# Mutational analysis of a nanobody against HslJ

The target is the heat-shock protein HslJ from *Psychromonas*: MKLAPLVVLSLSTLLFACSNESNVNTETTMQVVELQDLQKEWQLVSIDNSDITVPSSLSVDDQTKANGNLACNNFFGNLELQENKLRIDKMGSTRKMCEPEVNSVEMTVSSTLSTWSDVKIIDQTLTLTGEKHTLVYSIK

The starting binder is a nanobody (VHH): QVQLVESGGGLVQAGGSLRLSCAASGFTISDTFVYWYRQAPGKEREWVAAILWDKDYTEYADSVKGRFTISRDNAKNTVYLQMNSLKPEDTAVYYCYVSVDGEYWGQGTQVTVSA

Co-folded model of the target and the binder:
Amino acid sequence: MKLAPLVVLSLSTLLFACSNESNVNTETTMQVVELQDLQKEWQLVSIDNSDITVPSSLSVDDQTKANGNLACNNFFGNLELQENKLRIDKMGSTRKMCEPEVNSVEMTVSSTLSTWSDVKIIDQTLTLTGEKHTLVYSIK
Amino acid sequence: QVQLVESGGGLVQAGGSLRLSCAASGFTISDTFVYWYRQAPGKEREWVAAILWDKDYTEYADSVKGRFTISRDNAKNTVYLQMNSLKPEDTAVYYCYVSVDGEYWGQGTQVTVSA
């Protein structure tokens, strides 16, 4: 029986591939929301992380005119956008009476839209963070 | 001083017509919603019609749609409510209303529709 010689290979040097993701200059900064990003038709999805079953909408035309449905009533106003803050100025609406739950949603949406909110758009989702409430809209 | 003055109410038989006027002073009606409301005896005041912006937008409560028409005359700073095909349930005091730098109501005008 012939013994073969054992060759000991030291295999100690592989595998420093630190693939750091050398992404081109990805900054973790807030995107500046521009008027044209808002000039769409939006449907309300949630208030304060609670899903909404009452239809509500916001549309911004090819200028600064805003309109939509608060929950019960149609509204009109002028969108103002300043340094990632948004409000609907000179907002007026029709004055139908609806069920108390619908009217409650309308009061919350109306008060939030008529005052300054922080505005953010991510993946076709519009988030308005007001003093008391947060509204989330999606593209219609 | 903002003022609203309604006129044109009265007694009319069912199926008849009336035209209400709301003369405004102290502001320009073209710059805001102007509303008609009504209050029947023992009921809450209810919205009837609204007009905004040089007559480009009008809307009505379902109970009056097709029978009532809101309009305005900017030269007279006046809003109108043309009420046709009147029914006994249209009997109420009719008010005009605006929300500008505050909330302002007219004194109201009585409309009575007899059977």

Residues are numbered sequentially along each chain, not by an antibody scheme. Every structure and binding outcome here is computed, not measured.

The site combines target strands, one bearing Phe76, with a loop that includes Gly92, Ser93, Thr94, Arg95 and Lys96. Initially, binder Phe33 (CDR1), Leu52 and Tyr57 (CDR2) gather around target Phe76, while framework Trp47 lies against the loop. All mutations are in the binder. Each trial is compared with the baseline, the best design up to that point.

## 1. F33V, Y57T, E59S and S99A

Binder Phe33 contacts target Phe76, Gly92 and Ser93, Tyr57 contacts Phe76 and Thr94, and Glu59 (CDR2) meets Thr94. Ser99 (CDR3) has no stable partner. Were the binder to take on these mutations, the predicted result would be a large loss of binding. No reliable pose emerges. Shrinking two aromatics may uncover Phe76, although no mutation is isolated.

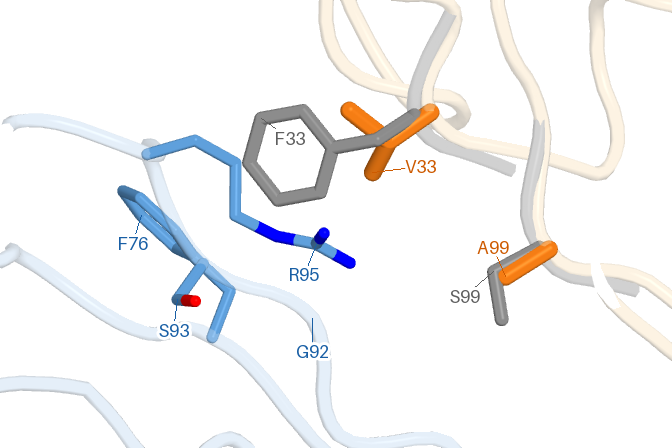
F33V and S99A are overlaid on the baseline pose (old side chains gray, new orange) beside target Phe76, Gly92, Ser93 and Arg95 (blue). Dashes in these pictures mark polar contacts in a single prediction; a bond that most other predictions lack is treated as absent in the text.

## 2. Y35F, Y57L, Y97N and S99N

Binder Tyr35 (CDR1) hydrogen-bonds to target Arg95 and the Ser93 backbone. Tyr57 lies against target Phe76 and Thr94, Tyr97 (CDR3) grazes Arg95, and Ser99 is unengaged. The prediction is sharply reduced binding. The variant cannot be placed confidently, so its contacts offer no explanation.

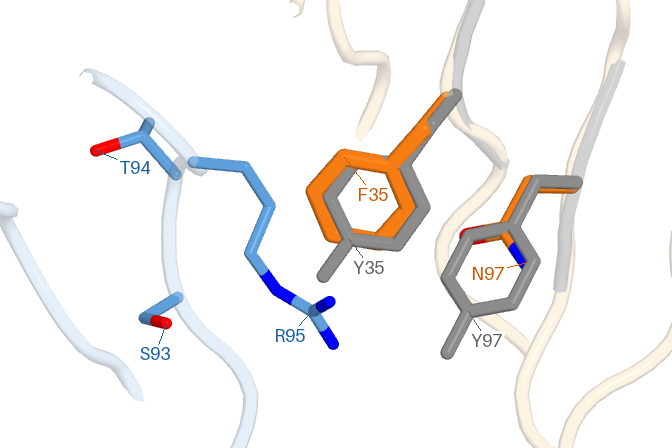
Y35F and Y97N are overlaid on the baseline pose beside target Ser93, Thr94 and Arg95.

## 3. Y57Q

An amide replaces the binder ring that touches target Phe76 and Thr94. Y57Q makes predicted binding much weaker, leaving no dependable pose. This single mutation suggests that a flexible polar chain cannot substitute for tyrosine's broad packing surface.

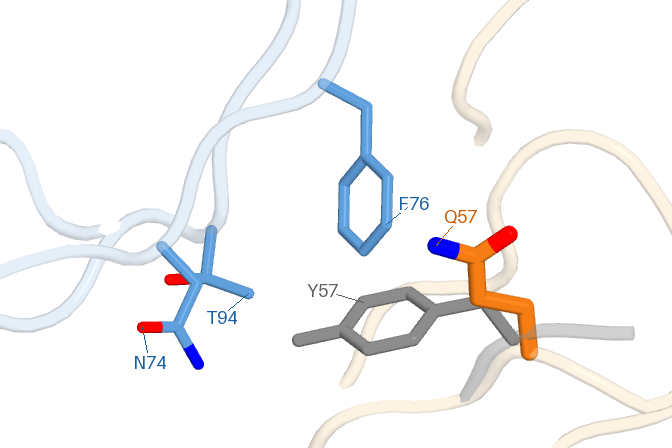
Y57Q is overlaid on the baseline pose beside target Asn74, Phe76 and Thr94.

## 4. Y35H

Binder Tyr35 rests against target Arg95 and hydrogen-bonds to it and to the Ser93 backbone. Predicted affinity after Y35H is greatly improved, and this variant becomes the baseline. His35 only brushes target Ser93, Thr94 and Arg95, while binder Lys55 (CDR2) gains contact with Phe76. Lost hydrogen bonds do not explain a gain; the smaller ring may let the surrounding surfaces fit better.

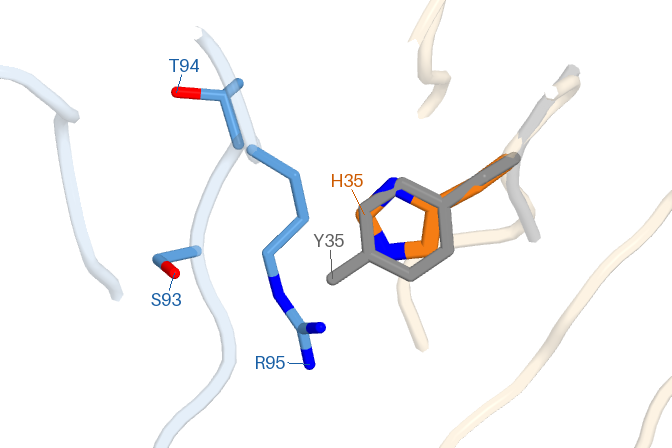
Y35H appears with target Ser93, Thr94 and Arg95.

## 5. F33S, L52R, E59N and Y97R

Binder Phe33 spans target Phe76 and Gly92 to Thr94, and Leu52 also touches Phe76. Glu59 meets target Thr94 and forms a salt bridge with Lys96, while Tyr97 grazes Arg95. With these mutations, the binder would be expected to bind far more weakly. The pose is unresolved. Polar groups beside Phe76 and added positive charge near Arg95 are both plausible causes.

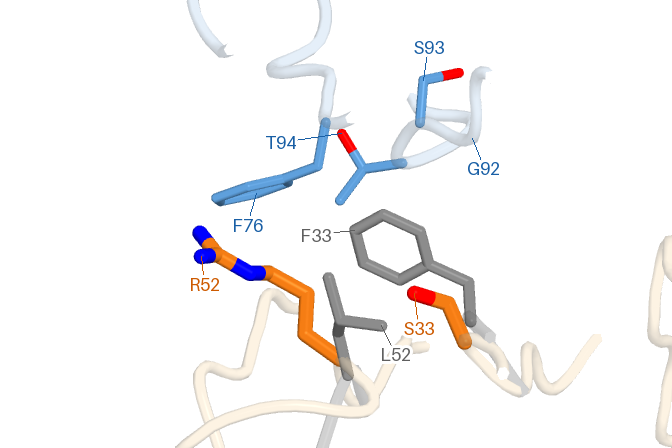
L52R and F33S are overlaid on the baseline pose beside target Phe76 and Gly92 to Thr94.

## 6. H35Y and Y57I

Binder His35 lightly touches the target loop, while Tyr57 hydrogen-bonds to target Asn74 and contacts Phe76 and Thr94. The computed verdict is a large reduction in binding, without a reliable pose. The reversion presumably surrenders the earlier gain, and isoleucine lacks tyrosine's ring and hydroxyl.

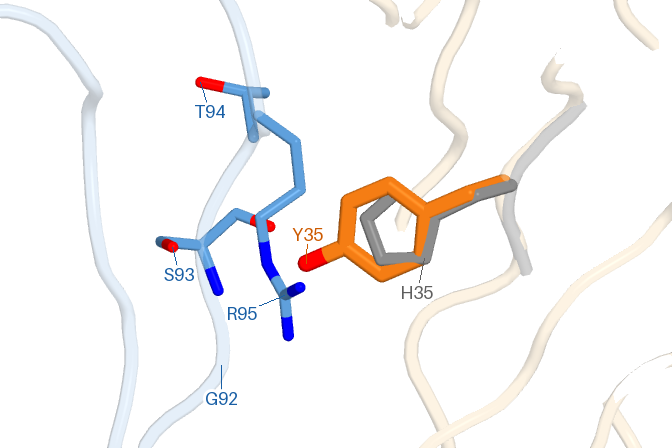
H35Y is overlaid on the baseline pose beside target Gly92 to Arg95.

## 7. D54Y

Binder Asp54, in CDR2, has no persistent target contact. D54Y makes modelled binding much weaker. Tyr54 reaches target Phe76, but binder Lys55 loses its contact there, suggesting that these neighbours compete for one surface in this background.

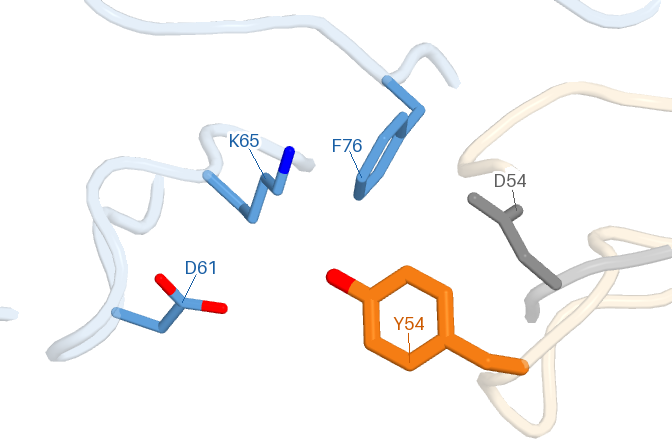
D54Y appears with target Asp61, Lys65 and Phe76.

## 8. F33M, L52M, Y97H and S99H

Binder Phe33 and Leu52 share target Phe76, with Phe33 also covering Gly92 to Thr94. Tyr97 and Ser99 skim target Arg95. Predicted affinity after these mutations is greatly reduced. Both methionines still reach Phe76, but the pose shifts. Binder Trp53 gains target Lys65 and Gly77, Glu59 replaces Tyr57 in bonding to Asn74, and Lys55 leaves Phe76. Flexible methionines may anchor the binder less precisely, though the histidines could also contribute.

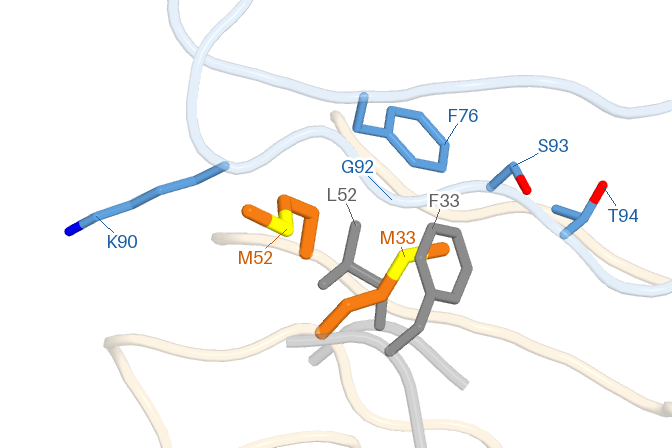
F33M and L52M appear with target Phe76, Lys90 and Gly92 to Thr94.

## 9. T32V and Y97E

Binder Thr32 (CDR1) has no stable partner, and Tyr97 grazes target Arg95. Were the binder to adopt both mutations, predicted binding would improve, so both enter the baseline. Glu97 forms a salt bridge with Arg95, against which binder His35 now packs in place of Tyr37. Val32 remains unengaged. Charge pairing is a plausible explanation, but the two mutations are not tested separately.

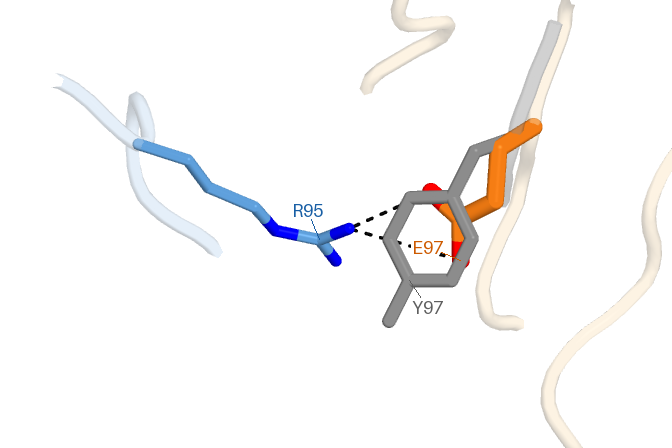
Y97E appears with target Arg95.

## 10. D54Y and Y57Q

Binder Asp54 is unengaged, whereas Tyr57 contacts target Asn74, Phe76 and Thr94. The prediction for this pair is much poorer binding. In a shifted pose, Tyr54 hydrogen-bonds to target Asp61 and touches Lys65 and Phe76, but Gln57 retains only Phe76. Binder Lys55 and Glu59 lose their packing against Phe76 and Lys96, respectively. As trial 3 suggests, removing Tyr57 may cost more than the new contacts supply.

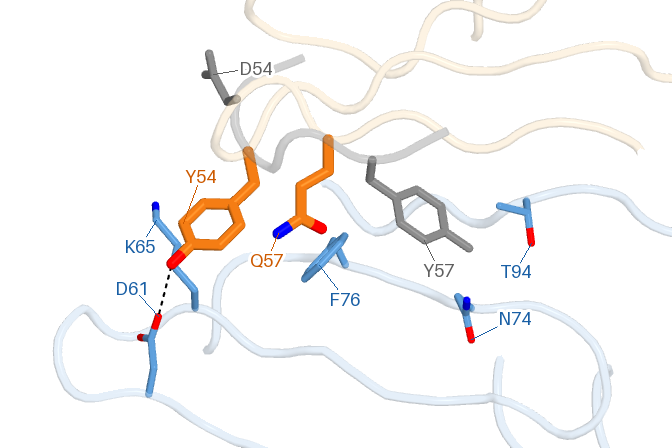
Y57Q and D54Y appear with target Asp61, Lys65, Asn74, Phe76 and Thr94.

## 11. F33D, L52Q, Y57D and S99G

Binder Phe33, Leu52 and Tyr57 surround target Phe76, and Ser99 now hydrogen-bonds to Arg95. These mutations make predicted binding far weaker, and no credible pose remains. Charged and polar replacements probably make poor partners for Phe76, because burying them means stripping away water.

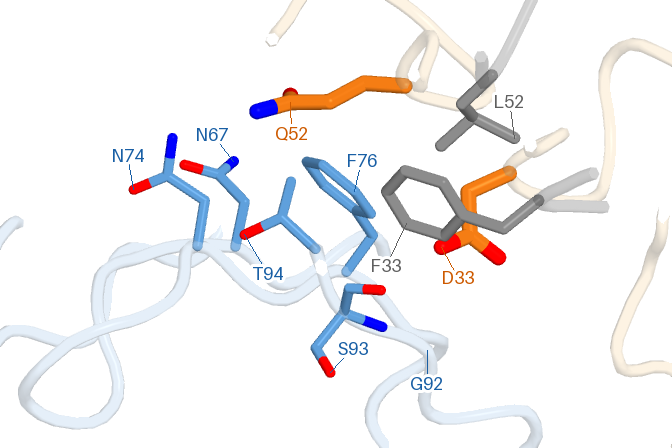
F33D and L52Q are overlaid on the baseline pose beside target Asn67, Asn74, Phe76 and Gly92 to Thr94.

## 12. D54Y, K55L, E97Y and S99E

Binder Asp54 is unengaged and Lys55 touches target Phe76. Glu97 and Ser99 hold target Arg95 by a salt bridge and a hydrogen bond. Computed affinity after these mutations is improved, and all four pass into the baseline.

Tyr54 hydrogen-bonds to target Asp61 and lies against Lys65 and Phe76, while Leu55 covers Asn67 and Phe76. Glu99 takes over the Arg95 salt bridge, leaving Tyr97 marginal. Binder Phe33 gains target Phe75, and Tyr57 shifts its packing from Phe76 to Asn74. Leucine may accommodate Tyr54 better than lysine does in trials 7 and 10, although that pairing is not isolated.

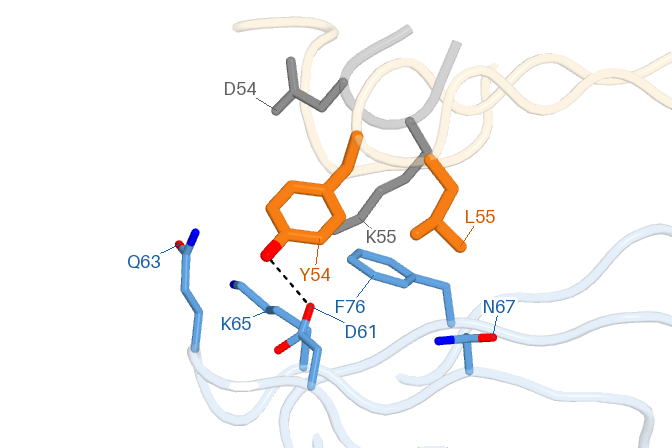
D54Y and K55L appear with target Asp61, Gln63, Lys65, Asn67 and Phe76.

## 13. D56N

Binder Asp56, in CDR2, makes no lasting target contact. With D56N, predicted binding would be essentially unchanged, so the baseline keeps aspartate. Asn56 is equally unengaged, which probably explains why removing the charge matters little.

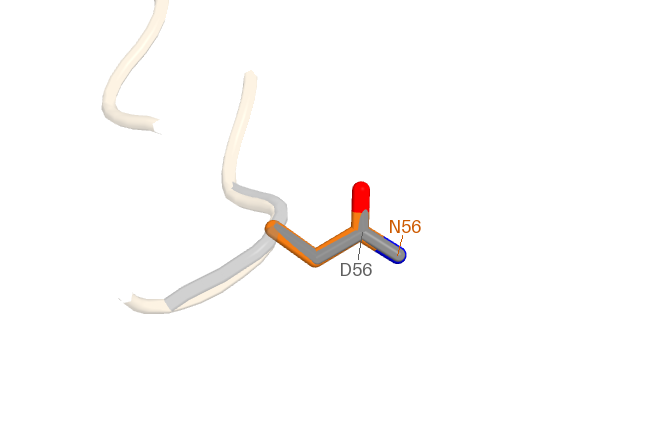
D56N appears with no target residue close enough to draw.

## 14. L55G

Binder Leu55 rests against target Asn67 and Phe76. The computed call for L55G is a large loss of binding. Gly55 holds neither contact, and binder Phe33 and Glu59 lose packing against target Phe75 and Lys96, respectively. Leucine's bulk appears to steady the wider interface, and glycine may also loosen CDR2.

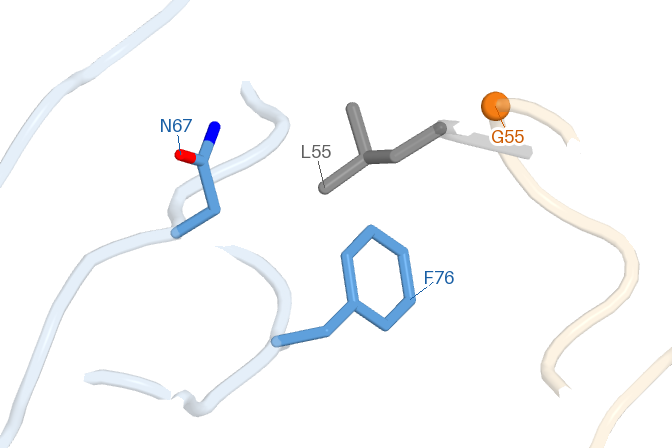
L55G appears with target Asn67 and Phe76.

## 15. F33H and E59T

Binder Phe33 covers target Phe75, Phe76 and Gly92 to Thr94, while Glu59 touches Thr94 and pairs with Lys96. Together, F33H and E59T make expected binding much weaker. The pose is uncertain. A more polar ring, the missing negative charge or both could be responsible.

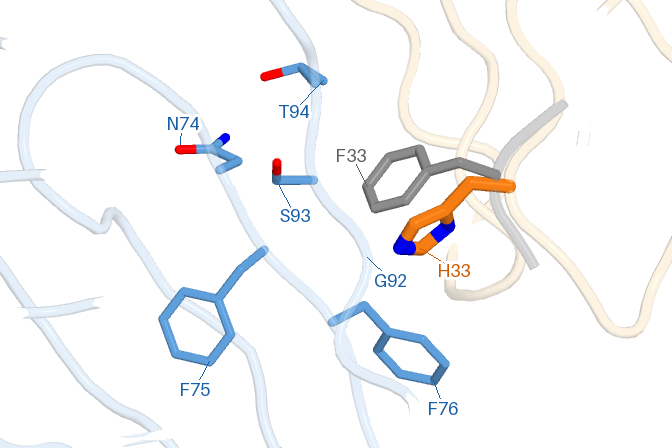
F33H is overlaid on the baseline pose beside target Asn74 to Phe76 and Gly92 to Thr94.

## 16. L52I and Y54W

Binder Leu52 touches target Phe76, while Tyr54 contacts Asp61, Lys65 and Phe76. Predicted affinity after this pair is sharply reduced. Ile52 keeps Phe76, but Trp54 lies against target Lys65 and Gly77, without the Asp61 bond or Phe76 contact. Binder Phe33 loses Phe75, and Tyr57 trades Thr94 for Phe76. The larger ring or isoleucine's branching may disturb the fit.

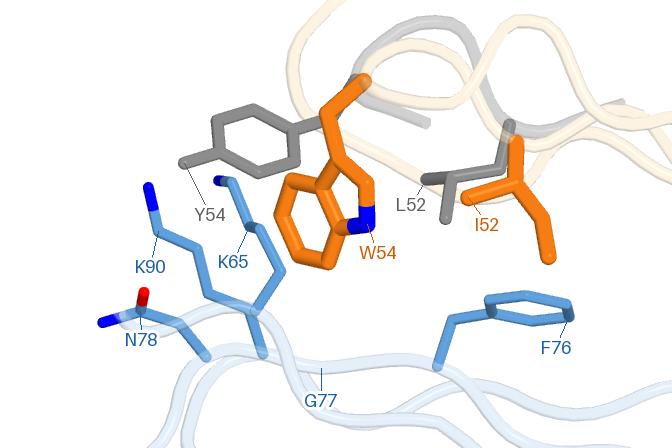
Y54W and L52I appear with target Lys65, Phe76, Gly77, Asn78 and Lys90, the old binder overlaid on the new pose.

## Final design and target preferences

The best design overall comes from trial 12: QVQLVESGGGLVQAGGSLRLSCAASGFTISDVFVHWYRQAPGKEREWVAAILWYLDYTEYADSVKGRFTISRDNAKNTVYLQMNSLKPEDTAVYYCYVEVDGEYWGQGTQVTVSA

It carries T32V, Y35H, D54Y, K55L and S99E. Its interface is modelled with confidence, and it is predicted to bind far better than the starting nanobody.

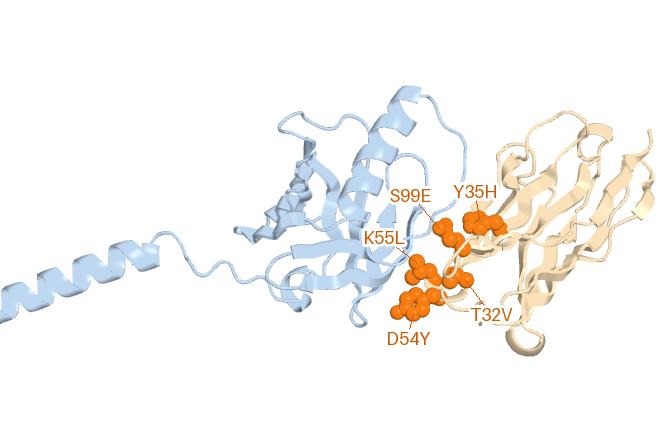
The final complex shows the target in pale blue and the binder in pale orange, with side chains that differ from the start as orange spheres.

The predictions favor a hydrophobic cluster around target Phe76, with aromatic binder Phe33 and aliphatic Leu52 and Leu55. Tyrosines at its edges combine packing with hydrogen bonds, Tyr57 to target Asn74 and Tyr54 to Asp61, although Tyr54 is favored only in the combination that includes Leu55. Along the target's basic loop, the preferred design retains Trp47 and supplies acids: binder Glu59, Glu99 and Asp101 pair with target Lys96, Arg95 and Lys90, respectively. Histidine is preferred to tyrosine at binder position 35.

The predictions disfavor glutamine at binder position 57, glycine at 55 and tyrosine introduced alone at 54. Every variant replacing Phe33, Leu52 or Glu59 also fares poorly, so keeping them is the safer choice, though that evidence comes only from combined mutations.